# Reshaping a nanobody against TusB

The target is sulfurtransferase complex subunit TusB from Gammaproteobacteria: MTTLYLLNRRHTAGQLTDLLAAGDTVVLCGDAVQCWQQHWPRQVSVHVLSEDALARNLTAPATQAGIDYPELVQLCGSHARVIAW

The starting binder is a nanobody, numbered sequentially along its chain: DVQLQESGGGSVQAGGSLTLSCTASGLYSNILAMGWYRQAPGKERELIATIILEDMIYYKDSVQGRFIITRDNTGDNTKSTVTLQMNRLKPEDTAVYYCNTLDSERSENTWGQGTRVTVSS

Computed backbone of the complex, before any changes:
């Protein structure tokens, strides 16, 4: 079972990493886009909602790991479940 | 198990307004996203507006500022309605508009039958 996590809070990012399994995905939204450089497990896909990163002047994550809303919707549909973290 | 009932649509002059409505019924409160796609003749279906988790709202650039999407859940958790207010319509907005819901627990998409919108110059 693959899970996509929508993470929108910075301070809970560390708690999430202990729960992640291979094939899981993390999408960083809102203020959590600032966590893009933390240590994420290598078998987990990590994406940044580019609109939120650009709104916070974080151009590097928006270009290196960014997805837009149409991509986010498609990505959610390709996982077994989606959890708002 | 989700059923969608679409309403609205029709023909309007350029500059006019239309409101589309979509009610999802027969589901629990696990809808992750509700929104609209549109498909013009000979083109691919495109996402034009969606609401994710009640508060993450997306509009395609071509409709930003003209279309307003809102979502209303009934108090009994058996129905969710999403509304698309389409203002300052242009001939380029002519298409079939499809309501879509995405369920978070099964990641299943449900599509409406489509609602035709025609904008004449």
């Amino acid at each position: 079972m693959t899970t996509l996590y929508l993470l929108n809070r910075r301070h809970t990012a560390g708690q999430l990493t202990d729960l992640l399994a291979a094939g899981d995905t993390v999408v960083l939204c809102g203020d959590a886009v600032q966590c893009w450089q933390q240590h994420w497990p290598r078998q987990v896909s990590v994406h940044v909602l580019s609109e939120d990163a650009l709104a916070r002047n974080l151009t590097a994550p928006a270009t290196q790991a960014g997805i837009d809303y149409p991509e986010l919707v498609q990505l959610c549909g390709s996982h077994a479940r989606v959890i708002a973290w | 198990d989700v059923q969608l009932q679409e309403s609205g649509g029709g023909s309007v002059q350029a500059g006019g307004s239309l409101t589309l409505s979509c009610t999802a019924s027969g589901l629990y409160s696990n809808i992750l996203a509700m929104g609209w796609y549109r498909q013009a003749p000979g083109k691919e279906r495109e996402l034009i507006a969606t609401i994710i988790l009640e508060d993450m709202i997306y509009y395609k650039d071509s409709v930003q500022g003209r279309f307003i999407i809102t979502r209303d859940n009934t108090g009994d958790n058996t129905k969710s309605t999403v509304t698309l207010q389409m203002n300052r319509l242009k001939p380029e907005d002519t298409a079939v508009y499809y309501c879509n819901t995405l369920d978070s627990e099964r990641s299943e998409n449900t599509w409406g039958q489509g609602t035709r919108v025609t904008v004449s110059s």

The site on TusB includes helix residues Tyr69, Pro70, Leu72, Val73, Cys76 and Gly77, strand residues Leu6, Arg81, Val82 and Ala84, and loop residues Cys29, His79 and Ala80. The binder meets it with CDR1 Leu32, framework Leu47, CDR2 Ile52, Leu53, Met56 and Tyr58, and CDR3 Leu102, Ser104 and Ser107.

Every structure and outcome here is computed, with none tested experimentally. All mutations are in the binder, and the starting design is our first lead.

## Leu53 to Ile, Leu102 to Thr

Problem: In which direction do these mutations push predicted binding?

Solution: Sharply downward. In CDR2, Ile53 keeps target Leu6 but trades Ala84 for Val82. In CDR3, the smaller, polar Thr102 keeps target Cys76 but loses Gly77. Binder Tyr58 also leaves target Pro70, and hydrogen bonds to the Val82 and Cys76 backbones disappear, suggesting a wider disturbance.

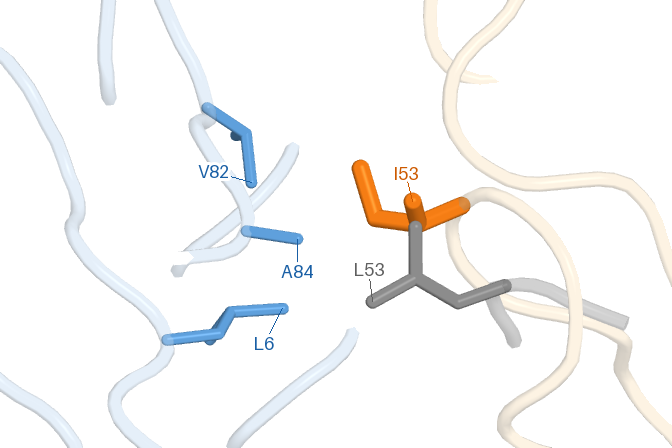
Leu53 to Ile near Leu6, Val82 and Ala84, with the old side chain gray, the new one orange and target residues blue. The close-ups each come from a single predicted structure, whose polar contacts are dashed; the text follows the consensus of the predictions, so the two can differ.

## Tyr58 to Trp

Problem: Does binding get worse or better with this mutant?

Solution: Better, the prediction says. Both of these CDR2 side chains rest against target Tyr69 and Pro70, but the broader indole plausibly covers their rings more fully. This mutant becomes the current lead.

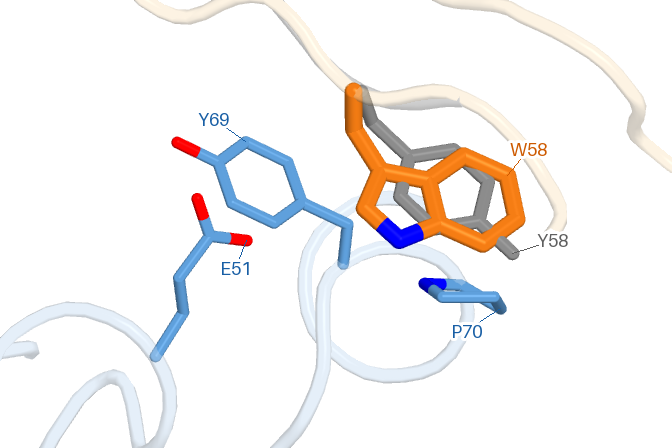
Tyr58 to Trp beside target Glu51, Tyr69 and Pro70.

## Ile52 to Phe, Met56 to Phe, Ser107 to Thr

Problem: Do these mutations weaken or strengthen predicted binding?

Solution: They weaken it greatly, and no reliable pose emerges. In the current lead, Ile52 meets target Tyr69 and Leu72, Met56 meets Cys29 and Tyr69, and Ser107 hydrogen-bonds to the Cys76 and His79 backbones. Rigid rings may crowd the space around Tyr69.

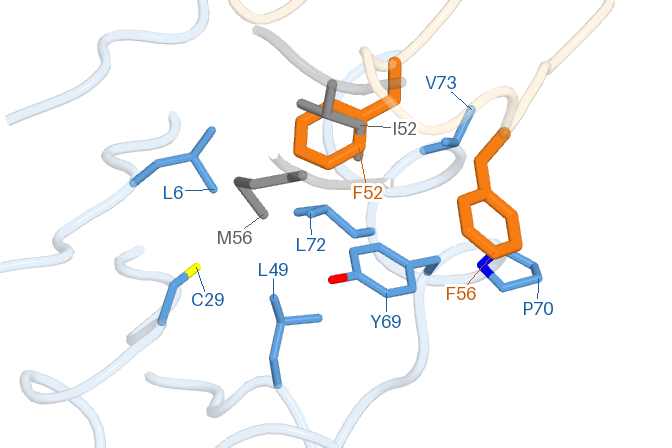
Ile52 to Phe and Met56 to Phe near target Cys29, Tyr69 and Leu72.

## Met56 to Gly, Trp58 to Tyr

Problem: Is this pair beneficial, detrimental or neutral?

Solution: Strongly detrimental in the model, which cannot place the binder confidently. Glycine removes the side chain lying against target Cys29 and Tyr69, while tyrosine undoes the earlier gain. Since the starting design docks with Tyr58, suspicion falls on Gly56.

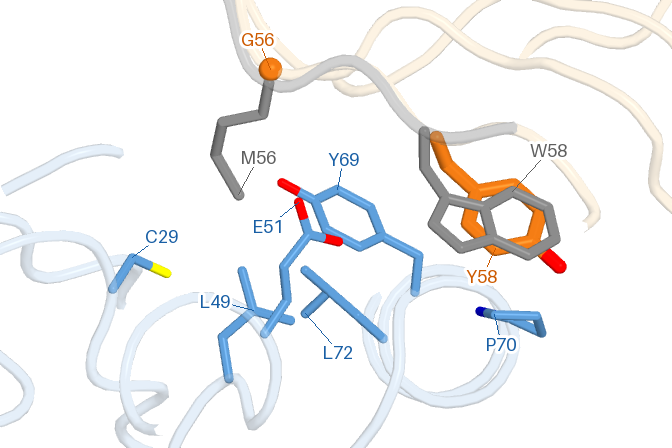
Trp58 to Tyr and Met56 to Gly, overlaid on the earlier pose near target Cys29, Tyr69 and Pro70.

## Met56 to Ala, Ser107 to Arg

Problem: Following these mutations, how does the binder compare with the current lead?

Solution: It is predicted to bind far worse, with no dependable pose. Alanine probably cannot span target Cys29 and Tyr69 as methionine does, and bulky arginine replaces a hydroxyl bonded to the target backbone. Either could contribute.

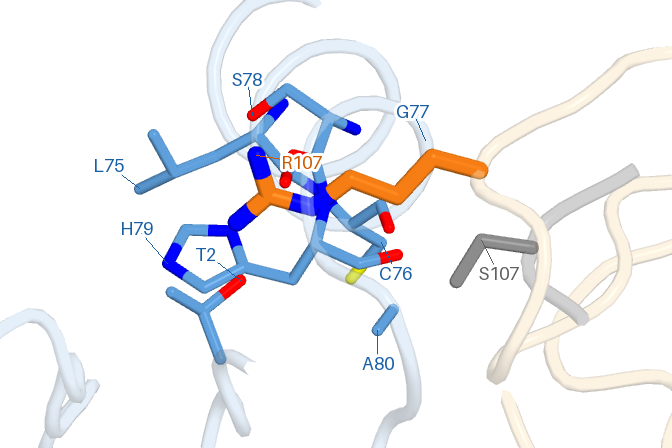
Ser107 to Arg, overlaid on the earlier pose near target Cys76, Gly77 and His79.

## Ile52 to Gln, Ile57 to Met, Ser104 to Tyr

Problem: Does this mutant enhance binding?

Solution: No, predicted binding falls steeply and the pose is uncertain. Glutamine brings a polar amide to the hydrophobic contact with target Tyr69 and Leu72. Tyrosine adds bulk where Ser104 pairs backbones with target Val82. Ile57 only grazes target Tyr69, so seems a less likely cause.

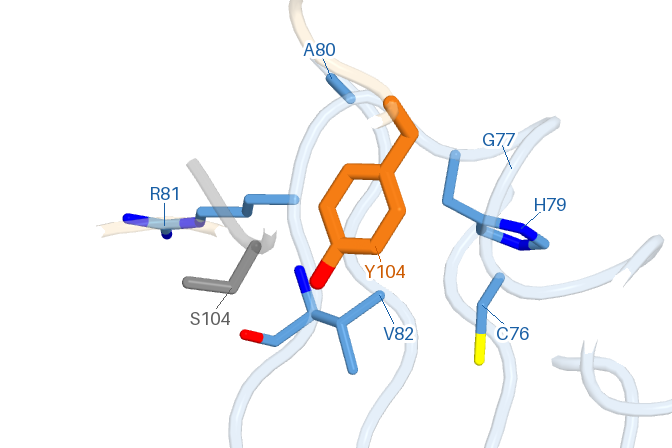
Ser104 to Tyr, overlaid on the earlier pose near target Arg81 and Val82.

## Ile52 to Ser, Leu53 to Ser, Ser107 to Arg

Problem: Which way do these mutations move predicted binding?

Solution: Far downward, leaving no trustworthy pose. The serines remove nonpolar bulk that faces target Tyr69, Leu72 and Ala84, which probably undermines CDR2 packing. Arginine again displaces the hydroxyl at 107, so the causes cannot be separated.

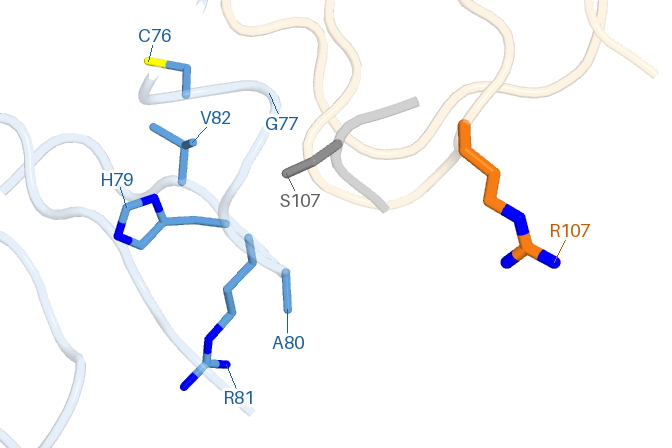
Ser107 to Arg, overlaid on the earlier pose near target Cys76, His79 and Ala80.

## Leu102 to Ile, Ser107 to Arg

Problem: Can you tell me whether binding gets worse or better here?

Solution: Worse, as modelled. Ile102 keeps target Cys76 and Gly77 and adds Val73, which binder Thr50 now also meets. But Arg107 merely brushes Gly77, without serine's hydrogen bonds, and binder Ser104 loses its bond to Val82. The extra packing apparently cannot repay those losses.

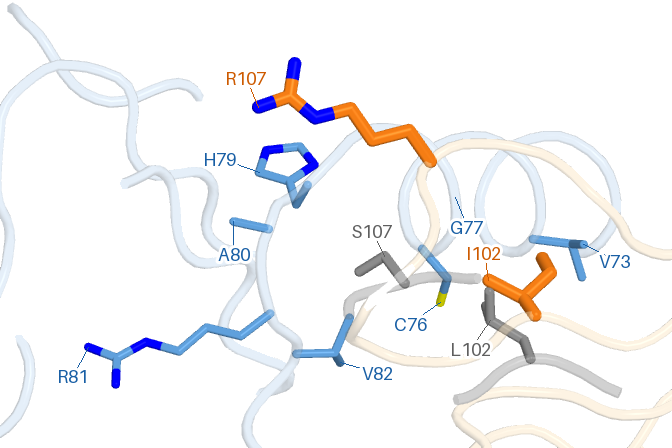
Leu102 to Ile and Ser107 to Arg near target Val73, Cys76 and Gly77.

## Trp58 to Ile

Problem: Does this mutation weaken or strengthen binding?

Solution: It weakens predicted binding severely, and the binder finds no convincing pose. A short, branched side chain presumably cannot replace a flat ring against target Tyr69 and Pro70.

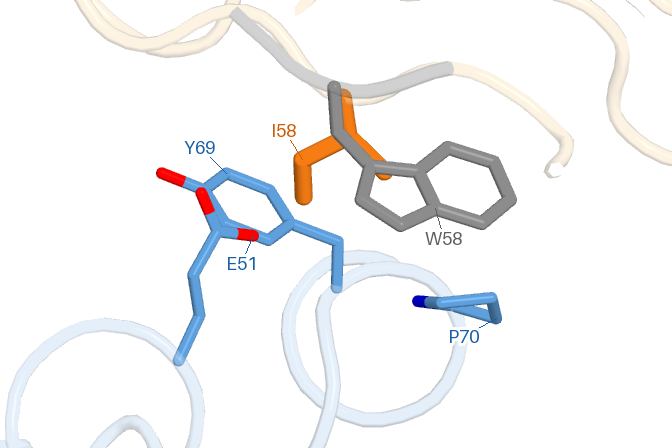
Trp58 to Ile, overlaid on the earlier pose beside target Tyr69 and Pro70.

## Thr50 to Ile, Leu53 to Phe, Trp58 to Phe

Problem: Which label fits this mutant: beneficial, detrimental or neutral?

Solution: Heavily detrimental by prediction, with the pose unresolved. Thr50 lightly touches target Tyr69 and Val73, and Leu53 rests on Ala84, so larger replacements may not fit. Phe58 also offers Tyr69 and Pro70 a smaller ring. We cannot tell which matters most.

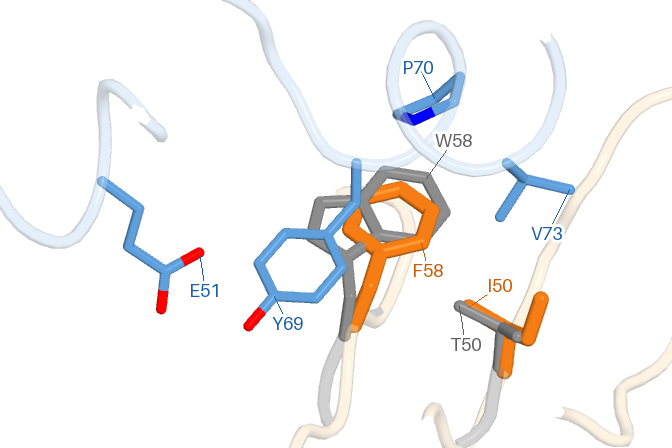
Trp58 to Phe and Thr50 to Ile, overlaid on the earlier pose near target Tyr69, Pro70 and Val73.

## Trp58 to Met

Problem: How does this mutant compare with the current lead?

Solution: It is expected to bind much worse, and its placement is unreliable. Methionine is hydrophobic but narrow and flexible. As with isoleucine, the inference is that target Tyr69 and Pro70 prefer a broad aromatic face.

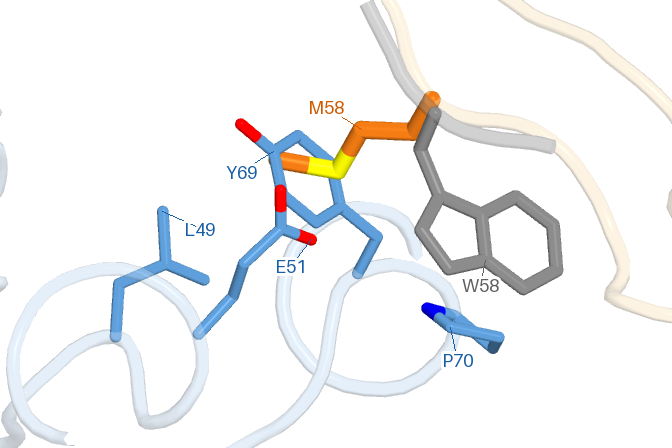
Trp58 to Met, overlaid on the earlier pose beside target Tyr69 and Pro70.

## Arg106 to Lys, Ser107 to Thr

Problem: Do these CDR3 mutations enhance binding?

Solution: No, predicted binding is about the same. Lys106, like arginine, just skims target Ala80. Thr107 gives up the hydrogen bond to target Cys76, keeps the one to His79, and nestles against Gly77, His79, Ala80 and Arg81. Gains and losses seem to cancel, and the current lead stays.

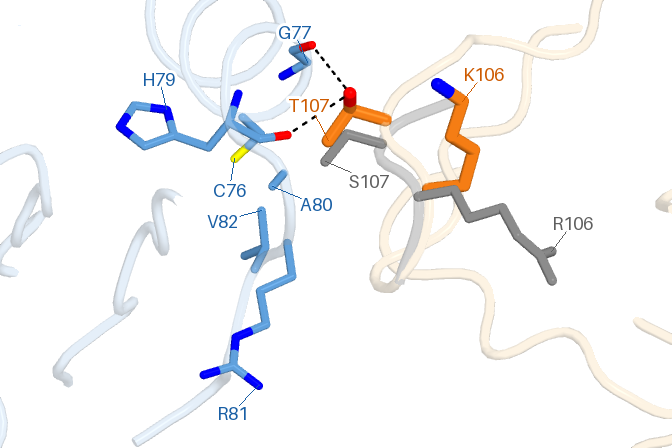
Ser107 to Thr and Arg106 to Lys near target Gly77, His79, Ala80 and Arg81.

## Leu32 to Ile, Ala33 to Ile

Problem: In which direction do these CDR1 mutations push predicted binding?

Solution: Upward. Ile32 keeps target Val82 but releases Cys76. Ala33 has no steady contact, whereas Ile33 reaches both Val73 and Cys76, so together they probably cover the nonpolar helix face better. Both join Trp58 in the current lead.

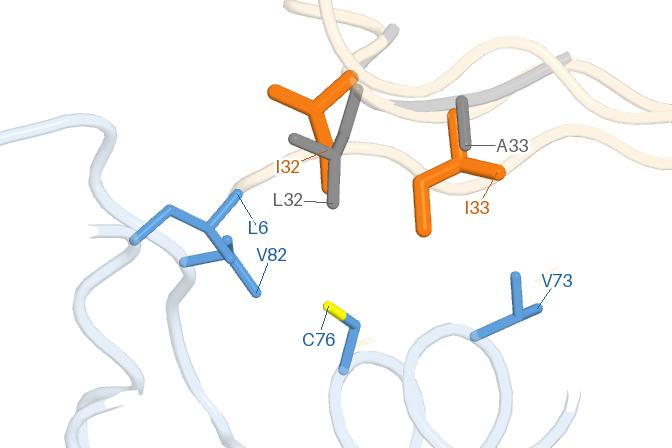
Leu32 to Ile and Ala33 to Ile near target Val73, Cys76 and Val82.

## Ile57 to Arg, Ser104 to Thr

Problem: Does binding get worse or better with this pair?

Solution: Worse, according to the model. Arg57 grazes target Tyr69 just as isoleucine does. Thr104 preserves the backbone bond to target Val82 and adds packing against it. These contacts do not explain the decline.

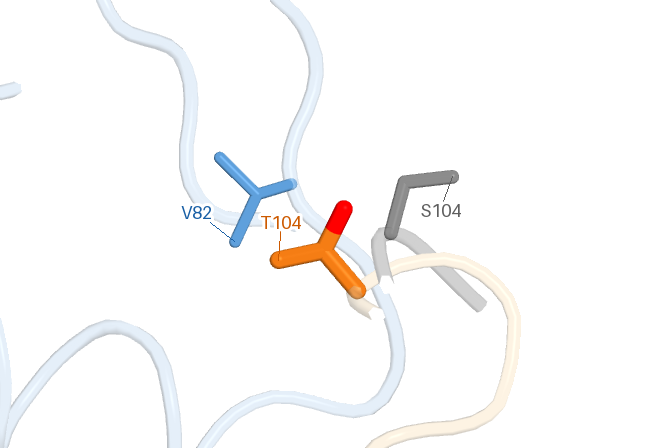
Ser104 to Thr beside target Val82.

## Leu53 to Pro, Ser104 to Gly, Ser107 to Gly

Problem: Do these mutations weaken or strengthen predicted binding?

Solution: They weaken it greatly. Pro53 loses target Leu6 and hardly reaches Ala84. Gly104 keeps the Val82 bond, but Gly107 loses the His79 bond. Binder Ile31 takes over Val82 from Ile32, and Ile33 leaves Val73. Proline's constrained backbone may distort CDR2 and shift its neighbors.

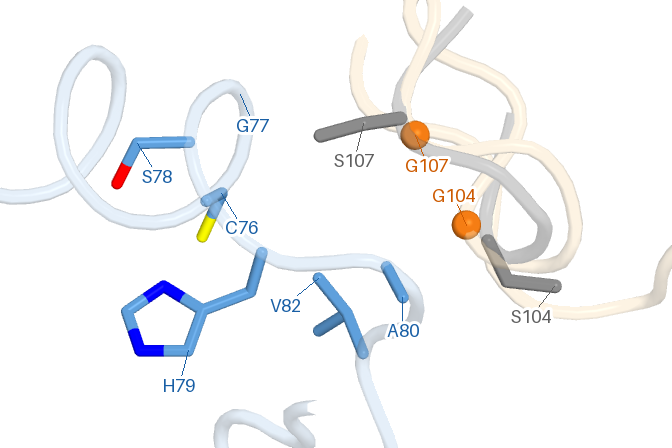
Ser107 to Gly and Ser104 to Gly near target His79, Ala80 and Val82.

## Leu102 to Phe, Ser104 to Gly, Ser107 to Gly

Problem: Is this combination beneficial, detrimental or neutral?

Solution: Beneficial, as predicted. Phe102 keeps target Cys76 and Gly77 and extends to Val82. Gly104 retains its backbone bond to Val82, while Gly107 swaps serine's His79 bond for a backbone bond to Ala80. The glycines may let CDR3 settle around the larger ring, and their presence here points to Pro53 as the previous mutant's likely problem. This becomes the current lead.

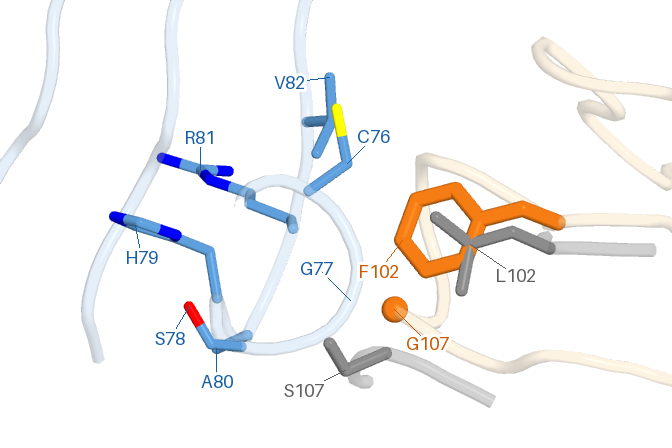
Leu102 to Phe and Ser107 to Gly near target Cys76, Gly77, Ala80 and Val82.

## What TusB wants from a binder

The best design carries Ile32, Ile33, Trp58, Phe102, Gly104 and Gly107. It has a confidently modelled interface and is predicted to bind far better than the start.

Its sequence is: DVQLQESGGGSVQAGGSLTLSCTASGLYSNIIIMGWYRQAPGKERELIATIILEDMIWYKDSVQGRFIITRDNTGDNTKSTVTLQMNRLKPEDTAVYYCNTFDGERGENTWGQGTRVTVSS

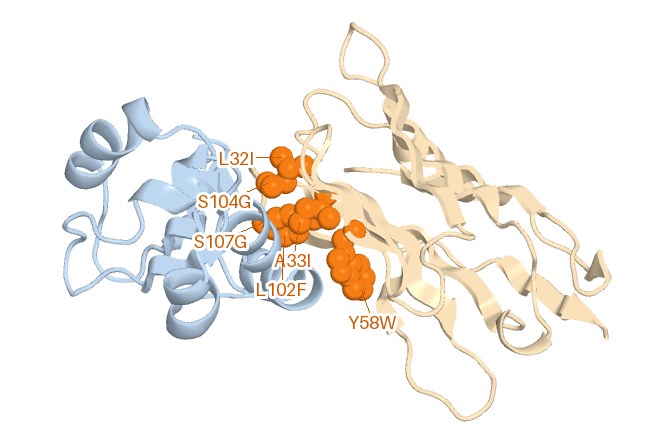
The final complex, with TusB pale blue, the binder pale orange and side chains that differ from the start as orange spheres.

The predictions favor broad hydrophobic coverage. Target Tyr69 and Pro70 suit a large aromatic at binder position 58, with Trp the best tried and Leu47 also covering Pro70. They favor keeping Ile52 against target Tyr69 and Leu72, Met56 against Cys29 and Tyr69, and Leu53 against Leu6 and Ala84. Target Val73, Cys76, Gly77 and Val82 suit the nonpolar set of Ile32, Ile33 and Phe102. Small residues at 104 and 107, glycine alongside Phe102, accommodate backbone hydrogen bonds to target Val82 and Ala80.

The predictions most clearly disfavor Ile or Met at 58. They also caution against replacing Ile52, Leu53 or Met56 and against Arg at 107, although those mutations appear only in combinations.